# Designing a helical minibinder against a bacterial NifU family protein

This site mixes greasy side chains with charged ones. Leucine, isoleucine and aromatic residues lie among arginines and cysteine-bearing loops, so a binder must cover nonpolar surface while finding partners for nearby polar groups. The target is a bacterial SUF system NifU family Fe-S cluster assembly protein.

Target sequence: MPQQAPEPEFDALYRELILDHYRSPRHHEPLANADVVAEGYNPLCGDEVEIGISFEDGTIKDLSLHGRGCSISLASGSMMTDVVIGKSFDDVTRLSDLFTEMVKDVDAETPEELGDLEALQGVAKFPVRVKCATLAWHTLADGLKQRQAGGVVQHEE

Starting binder sequence: SDEELEERLKAIMEESAREMMKAKTPAEIFDIYFRMLKRMLEQGASESHEPMFKPVDRIIQRRLQ

Here is the predicted structure of the unmutated complex.
């Protein structure tokens, strides 16, 4: 009987996907007209991310993600940009919750909506890297809150 | 003890860093990295040990950026 735990070929495919996103990050070019810039920091390892966000009709129109950090944090951020562009704020919140559940519970189901982020489900086996995996998502959430707060208080005349 | 655990984790990290420096391809470096994570988990590594990863994270950054 072929063994299925561990599944080396499947794990290797996930590692290659993480490597690809780390070395070829999506949406890395600066946005000329970002509506919000959000910054995130992981105090344990010093990882930093910066996300420029442009909005259209209550959705994310485009993102620019830059950072310094471990391979997990940067790959997670790259994968996130592919999933959240075009989504409403409520959809982004829901996707963030789904992703967080996946990386905290090795037995959680992996929705197809998460796309390449599925490669990070194995992070649940390495608790030391969970904060790396979620940094970009917390940073994006901060940017969305900043947008909403700015809309409430932005009045001069 | 916590001191003995940290010494074992440091030894695993240092061995893995040496292997990463000798590796020829990005895929080999990543394979070593994930094997290191598994070894550290088996010793009882937790989130409080995250700062110990800085040397290997920097090797990956230098070699794979």
């Amino acid at each position: 009987m072929p063994q299925q735990a561990p599944e080396p070929e499947f794990d290797a495919l996930y590692r290659e996907l993480i490597l690809d996103h780390y070395r070829s990050p999506r949406h890395h070019e600066p946005l000329a007209n970002a509506d919000v810039v959000a910054e995130g920091y992981n105090p344990l390892c010093g990882d930093e991310v910066e996300i420029g966000i442009s909005f259209e009709d209550g959705t994310i129109k485009d993102l620019s993600l830059h950072g310094r950090g471990c391979s997990i944090s940067l790959a997670s951020g790259s994968m996130m940009t592919d999933v959240v562009i075009g989504k409403s704020f409520d959809d982004v919140t829901r996707l963030s919750d789904l992703f967080t559940e996946m990386v905290k519970d090795v037995d959680a189901e992996t929705p197809e909506e998460l796309g390449d982020l599925e490669a990070l489900q194995g992070v649940a086996k390495f608790p030391v890297r969970v904060k790396c995996a979620t940094l970009a998502w917390h940073t994006l959430a901060d940017g969305l809150k900043q947008r909403q707060a700015g809309g409430v208080v932005q009045h001069e005349e | 003890s916590d001191e003995e655990l940290e010494e074992r984790l440091k030894a695993i990290m240092e061995e893995s860093a040496r292997e990463m420096m000798k590796a020829k391809t990005p895929a080999e470096i990543f394979d070593i990295y994930f094997r290191m994570l598994k070894r550290m988990l088996e010793q009882g590594a937790s989130e409080s040990h995250e700062p110990m990863f800085k040397p290997v994270d920097r090797i990956i950054q230098r070699r794979l950026q």

All structures and outcomes here come from computation, with no assay behind them. The binder meets the target through its second and third helices. Each step makes several swaps in the reference, the best design so far, and is compared with it.

## Step 1: Y33F/L64W

Y33F/L64W is predicted to be strongly deleterious. In the reference, binder Y33 hydrogen-bonds to target R129, while binder L64 rests against target Y22 and R23. Phenylalanine lacks the hydroxyl and tryptophan needs more room, but the variant has no reliable bound structure to show which matters.

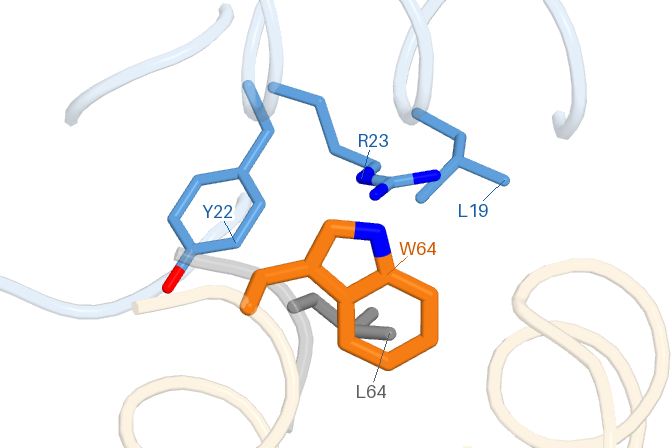
L64W near target L19, Y22 and R23, overlaid on the earlier pose, with the old side chain gray, the new one orange and target residues blue. The close-ups each come from a single predicted structure, whose polar contacts are dashed; the text follows the consensus of the predictions, so the two can differ.

## Step 2: F30A/F34Y

With F30A/F34Y, computed binding drops sharply and the binder's placement becomes uncertain. Binder F30 covers target I18, L19 and S71, and binder F34 lies against target R15 and I72. Removing one ring and adding a hydroxyl to the other plausibly spoils this largely nonpolar contact.

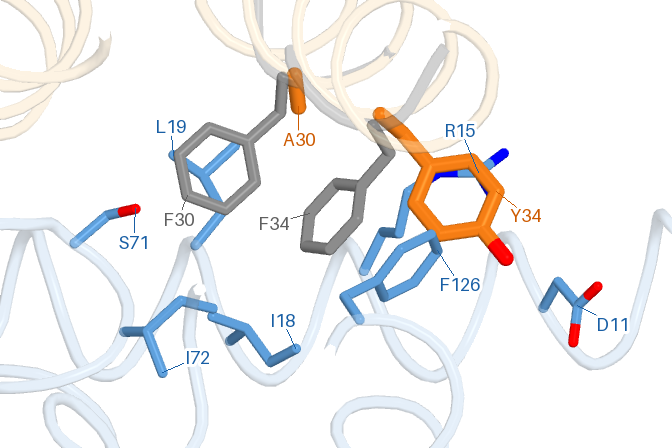
F30A/F34Y overlaid on the earlier pose, near target R15, I18, L19 and I72.

## Step 3: A27L/K38A

A27L/K38A is favored by the calculation and becomes the reference. On helix 2, A27 only grazes target L19, whereas leucine reaches target R15 and E16, probably using the hydrocarbon stems of these charged residues. Binder position 38 stays at the fringe of target F126, and binder F34 loses contact with target I72. The added packing is the likelier source of the gain, though neither swap is tested alone.

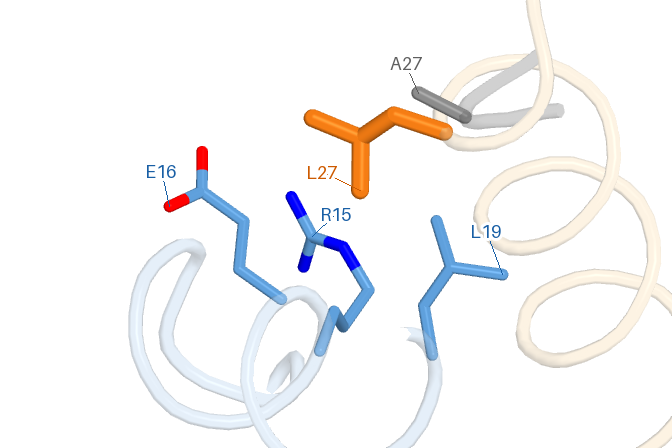
A27L beside target R15, E16 and L19.

## Step 4: A38G/L41F/P51D/L64H

A38G/L41F/P51D/L64H underperforms in silico. Binder F41 trades leucine's contact with target F126 for K125 and P127. Binder H64 keeps target Y22 and R23 and adds L19, but loses the hydrogen bond to the R23 backbone. Binder positions 38 and 51 remain marginal, although glycine may weaken helix 2. New contacts alone do not ensure a better design.

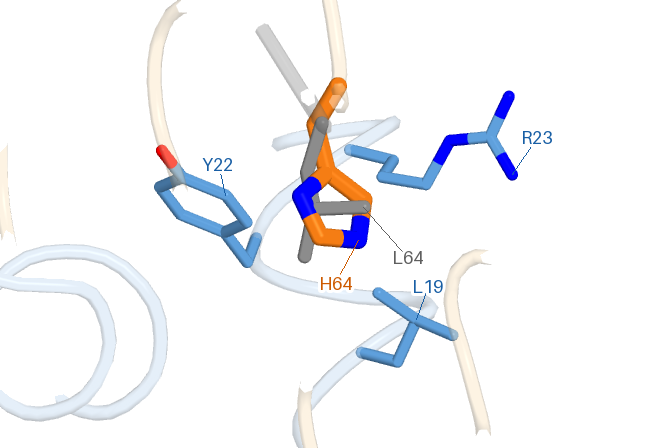
L64H beside target L19, Y22 and R23.

## Step 5: F30W/A38W/D57Q

The calculation heavily disfavors F30W/A38W/D57Q and finds no dependable complex. Binder D57 sits against target C70 and forms a salt bridge with R129, which neutral glutamine cannot reproduce. Tryptophan could also crowd target I18 and L19 at binder position 30, or F126 at position 38.

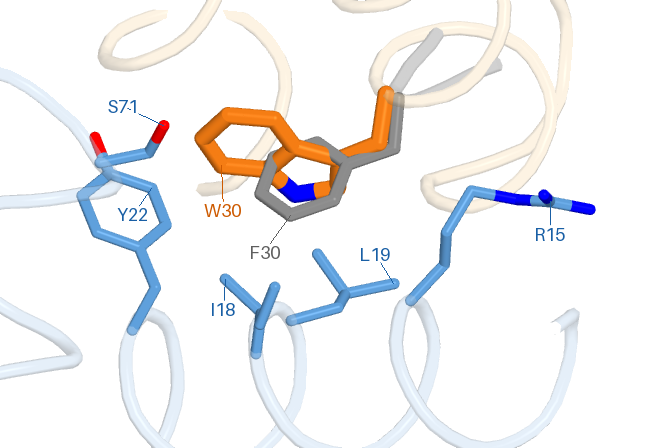
F30W overlaid on the earlier pose, near target I18, L19, Y22 and S71.

## Step 6: R35H/E42I/L64V

R35H/E42I/L64V causes a steep fall in computed binding, leaving the pose unresolved. Binder R35 and E42 have no lasting target contacts, so suspicion falls on position 64, where shorter valine may not reach target Y22 and R23. Valine and isoleucine are also poorer helix formers than the residues they replace.

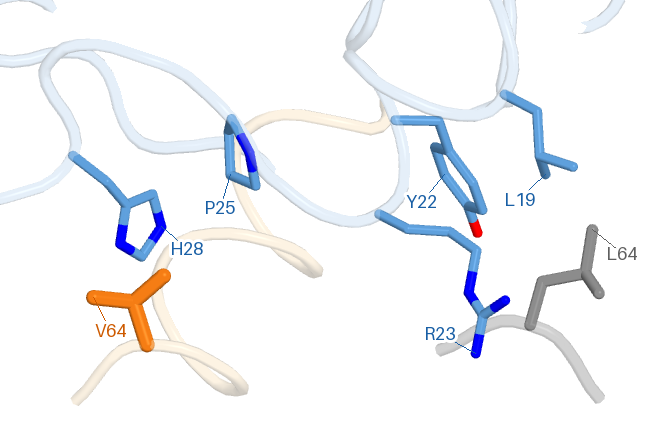
L64V overlaid on the earlier pose, near target L19, Y22 and R23.

## Step 7: L41I/E47R/D57F/L64F

L41I/E47R/D57F/L64F is predicted to be highly deleterious, with no trustworthy binding mode. Binder E47 and D57 pair with target K131 and R129, respectively, and the swaps reverse one charge and erase the other. They also reshape the leucine contacts with target F126 and Y22, so the cause cannot be narrowed down.

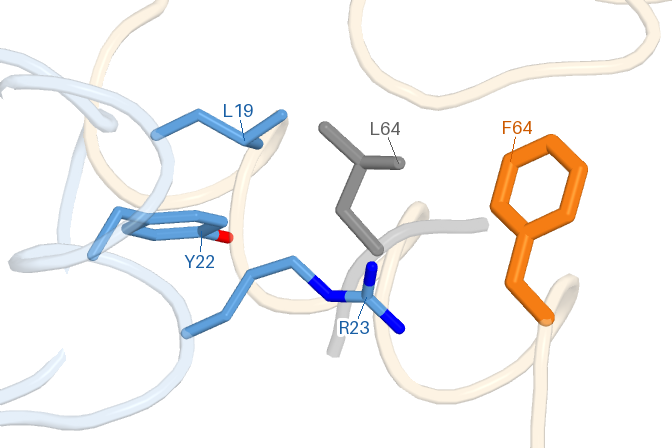
L64F overlaid on the earlier pose, near target L19, Y22 and R23.

## Step 8: Y33V/L41V

Y33V/L41V falls far behind the reference in silico and does not dock convincingly. Valine cannot supply binder Y33's hydrogen bond to target R129, and it has less reach toward target F126 than binder L41. As in step 1, a large loss accompanies removal of the tyrosine hydroxyl, suggesting that this bond matters.

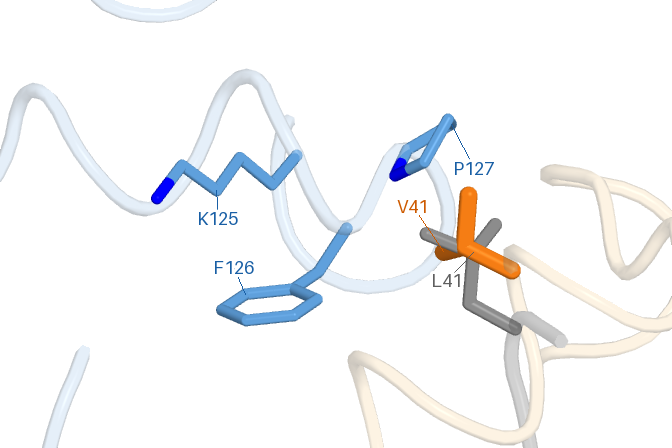
L41V beside target K125, F126 and P127.

## Step 9: E42M/E50D

Computed binding goes down steeply for E42M/E50D, and the complex is poorly defined. Binder E42 has no stable target partner, but binder E50 hydrogen-bonds to target N42 and lies along L44 and C45. Aspartate keeps the charge with one less methylene, so reach is probably important here.

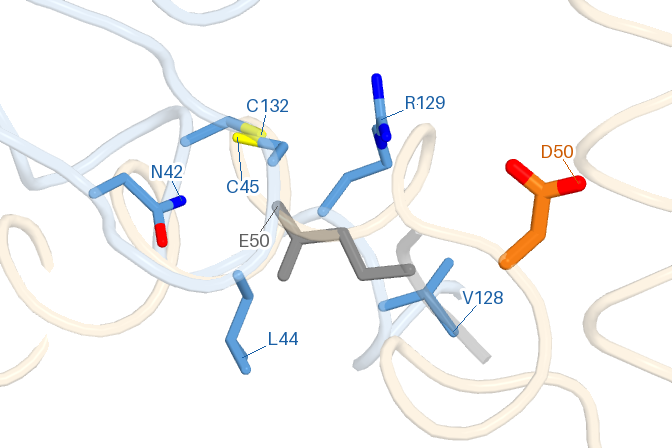
E50D overlaid on the earlier pose, near target N42, L44, C45 and R129.

## Step 10: P26L/F34I/A38K/F53M

P26L/F34I/A38K/F53M is strongly disfavored by the calculation, which cannot place it reliably. In the reference, binder P26 contacts target L19 and R23, binder F34 contacts target F10 and R15, and binder F53 contacts target V128 and R129. Altering all three may disturb the fit of both helices. K38 is a weaker suspect, since the starting design accommodates it.

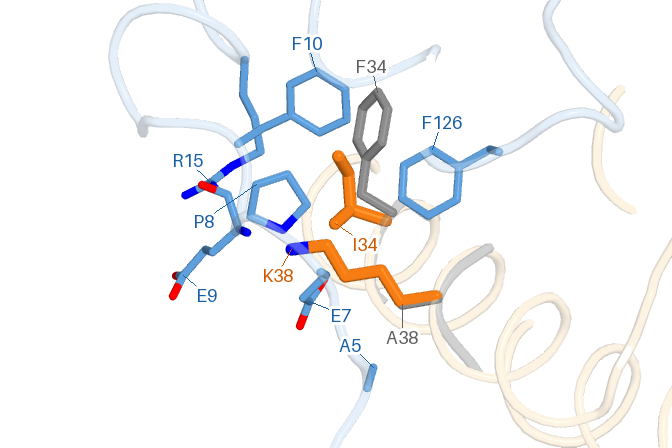
F34I/A38K overlaid on the earlier pose, near target F10, R15 and F126.

## Step 11: D31N/F53L/K54R

D31N/F53L/K54R is predicted to be beneficial, and all three swaps carry forward. Like the lysine it replaces, binder R54 touches target C45, but it also hydrogen-bonds to the backbone of target P43, L44 and C45. A guanidinium group suits a loop with exposed carbonyls, which may explain the gain. Binder L53 retains target V128 and R129, while binder N31 exchanges a salt bridge with target R15 for a hydrogen bond.

Elsewhere, binder F34 regains target I72, binder L27 slips off target R15, and binder E50 comes near the like-charged target D47.

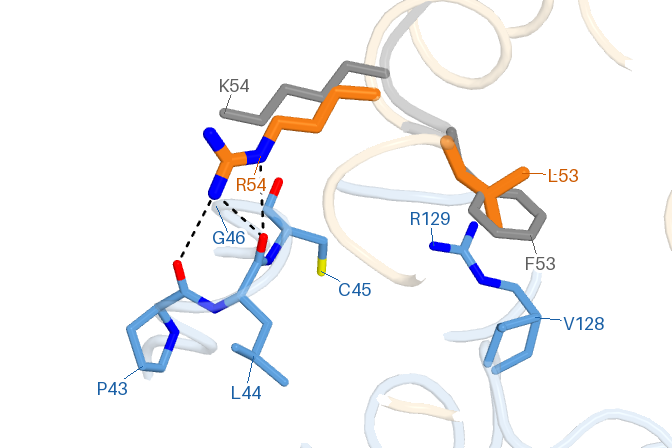
F53L/K54R beside target P43, L44, C45, V128 and R129.

## Step 12: N31Q/L37F/E47V/H49Q

N31Q/L37F/E47V/H49Q underperforms by a wide margin in silico, with no settled pose. Binder L37 fits against target F126 and R129, where a ring may be too bulky. Valine removes binder E47's salt bridge to target K131, and glutamine lengthens binder N31, the partner of target R15. Binder H49 only brushes target V128.

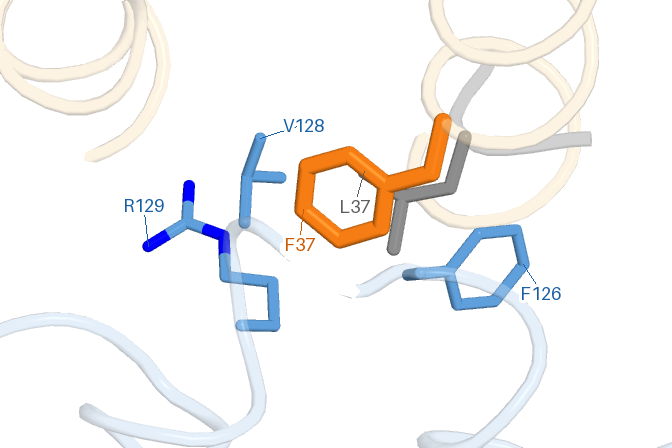
L37F beside target F126, V128 and R129.

## Step 13: P26V/F30N

For P26V/F30N, predicted binding is much weaker and the docking uncertain. Asparagine puts a small polar amide where binder F30 covers target I18 and L19, a likely mismatch. Valine also alters the start of helix 2, next to target L19 and R23.

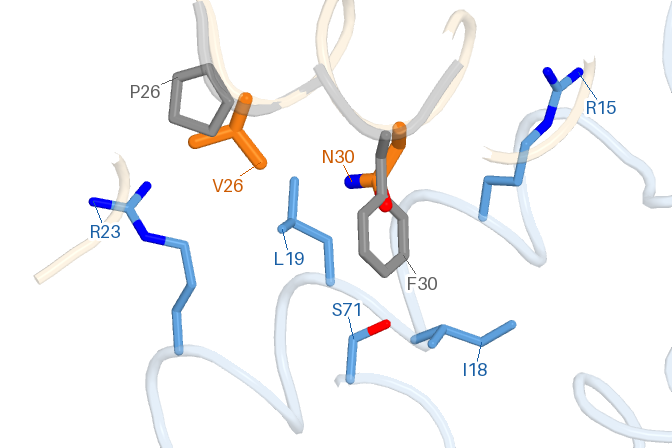
P26V/F30N overlaid on the earlier pose, near target I18, L19, R23 and S71.

## Step 14: P26G/F30M/I59V/Q61E

P26G/F30M/I59V/Q61E outperforms in silico and becomes the reference. Binder M30 gives up target S71 but keeps I18 and L19, suggesting that a flexible hydrophobic chain can replace the ring. On helix 3, E61 swaps a hydrogen bond to the target G69 backbone for a salt bridge with R68. Binder G26 largely lets go of target L19 and R23, and position 59 remains without a steady target contact.

Binder F34 also gains target I18 and F126, L27 recovers target R15, and E50 moves away from target D47. Better seating and the new charge pair could both contribute.

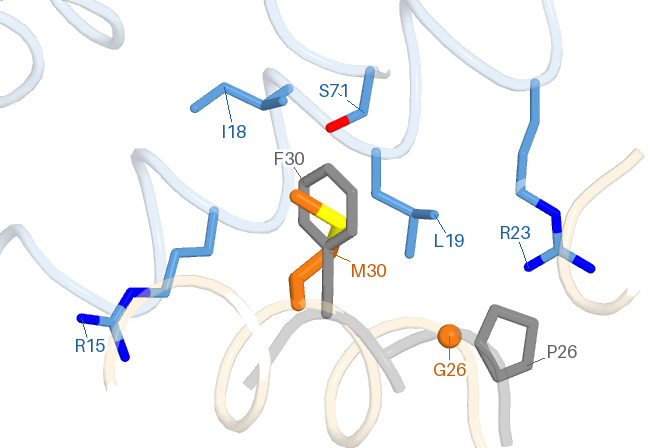
P26G/F30M beside target R15, I18, L19, R23 and S71.

## Step 15: S1G/L41A

Computed binding goes up with S1G/L41A, and both swaps are kept. Binder residue 1 has no persistent target contact in either form. Alanine at binder position 41 only skims target K125 and F126, giving up leucine's packing on F126. The contacts do not explain the improvement, but they indicate that this leucine is dispensable.

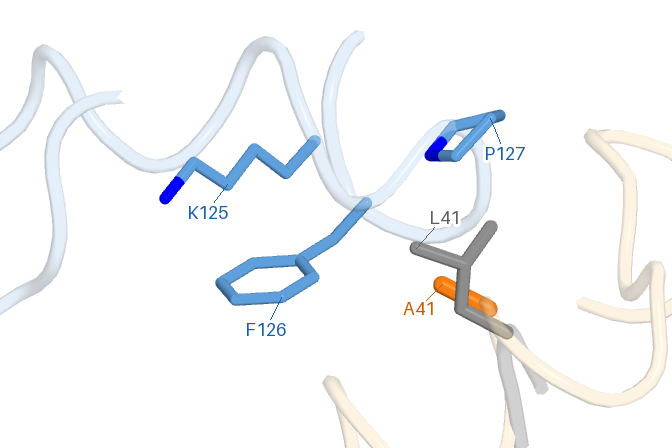
L41A beside target K125, F126 and P127.

## Step 16: F34L/A41P/R54L/E61Y

F34L/A41P/R54L/E61Y is predicted to be severely deleterious and yields no credible complex. Binder F34 now spans target F10, R15, I18, I72 and F126, a pocket that leucine may underfill. The swaps also remove binder R54's hydrogen bond to the target C45 backbone and binder E61's salt bridge to target R68. Proline may further distort helix 2.

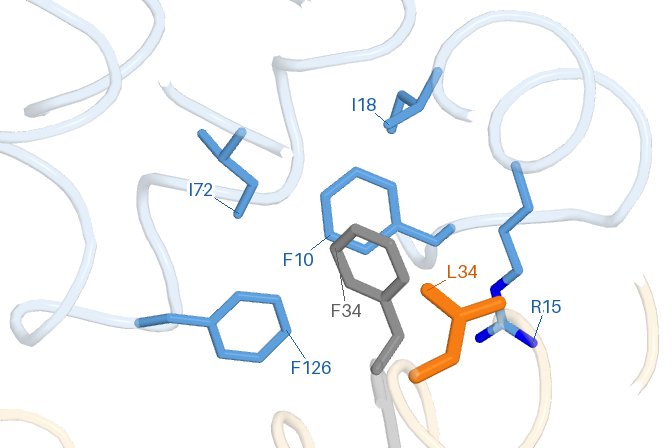
F34L overlaid on the earlier pose, near target F10, R15, I18, I72 and F126.

## Step 17: A38E/E47H/L53R

A38E/E47H/L53R is sharply disfavored by the calculation, with its position on the target left in doubt. Arginine at binder position 53 would bring a positive charge against target V128 and R129, where leucine provides nonpolar packing. This is the likeliest cause, since binder A38 and E47 make only glancing contacts in this reference.

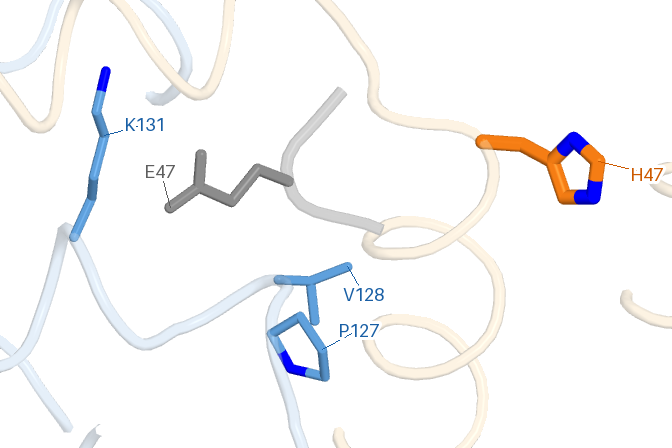
E47H overlaid on the earlier pose, near target P127, V128 and K131.

## Step 18: F34A/A38K

With F34A/A38K, computed binding falls a long way and no reliable pose emerges. Alanine would vacate the pocket that binder F34 fills between target F10, I18, I72 and F126. Lysine at binder position 38 is tolerated in the starting design, so the missing ring is the more probable explanation.

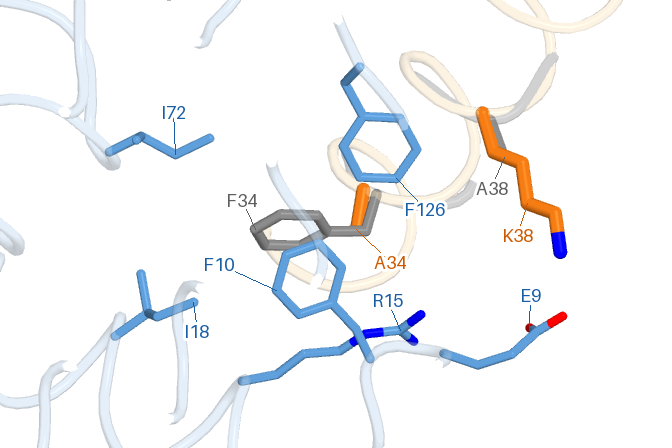
F34A/A38K overlaid on the earlier pose, near target F10, R15, I18, I72 and F126.

## The resulting design

The best design comes from step 15 and combines the swaps of steps 3, 11, 14 and 15. It far outperforms the start in silico, with a confidently modelled interface.

Final binder sequence: GDEELEERLKAIMEESAREMMKAKTGLEIMNIYFRMLARMAEQGASESHEPMLRPVDRVIERRLQ

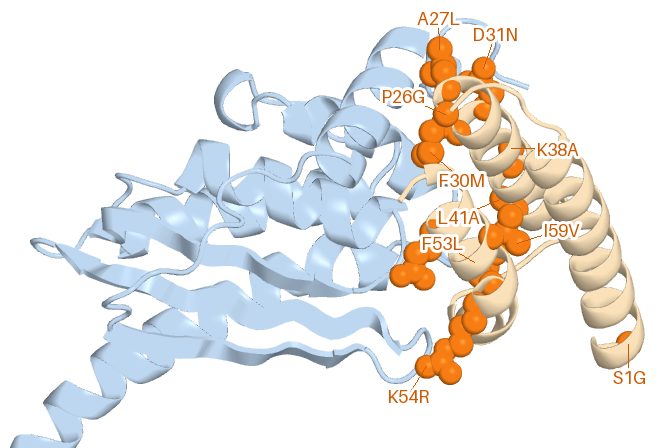
The whole final complex, with the target pale blue, the binder pale orange and side chains that differ from the start as orange spheres.

## What this target wants

Because swaps come in groups, each positional preference is an inference. On binder helix 2, the predictions favor phenylalanine at 34 in the pocket around target I18, I72 and F126. They also favor methionine or phenylalanine at 30 over target L19, leucine at 27 along target R15 and E16, and asparagine or aspartate at 31 facing R15. Small residues suffice at binder positions 26, 38 and 41.

Target R129 is a hub, with binder Y33 hydrogen-bonding to it, E50 and D57 pairing with its charge, and L37 and L53 packing against it. Along helix 3, the calculation also favors arginine at 54 for the target C45 backbone, glutamate at 61 for target R68, and I60 and L64 against target Y22.

The predictions argue against replacing binder Y33, F34 or L64, shortening E50, neutralizing D57, placing a charge at 53, or making position 30 tiny, polar or oversized.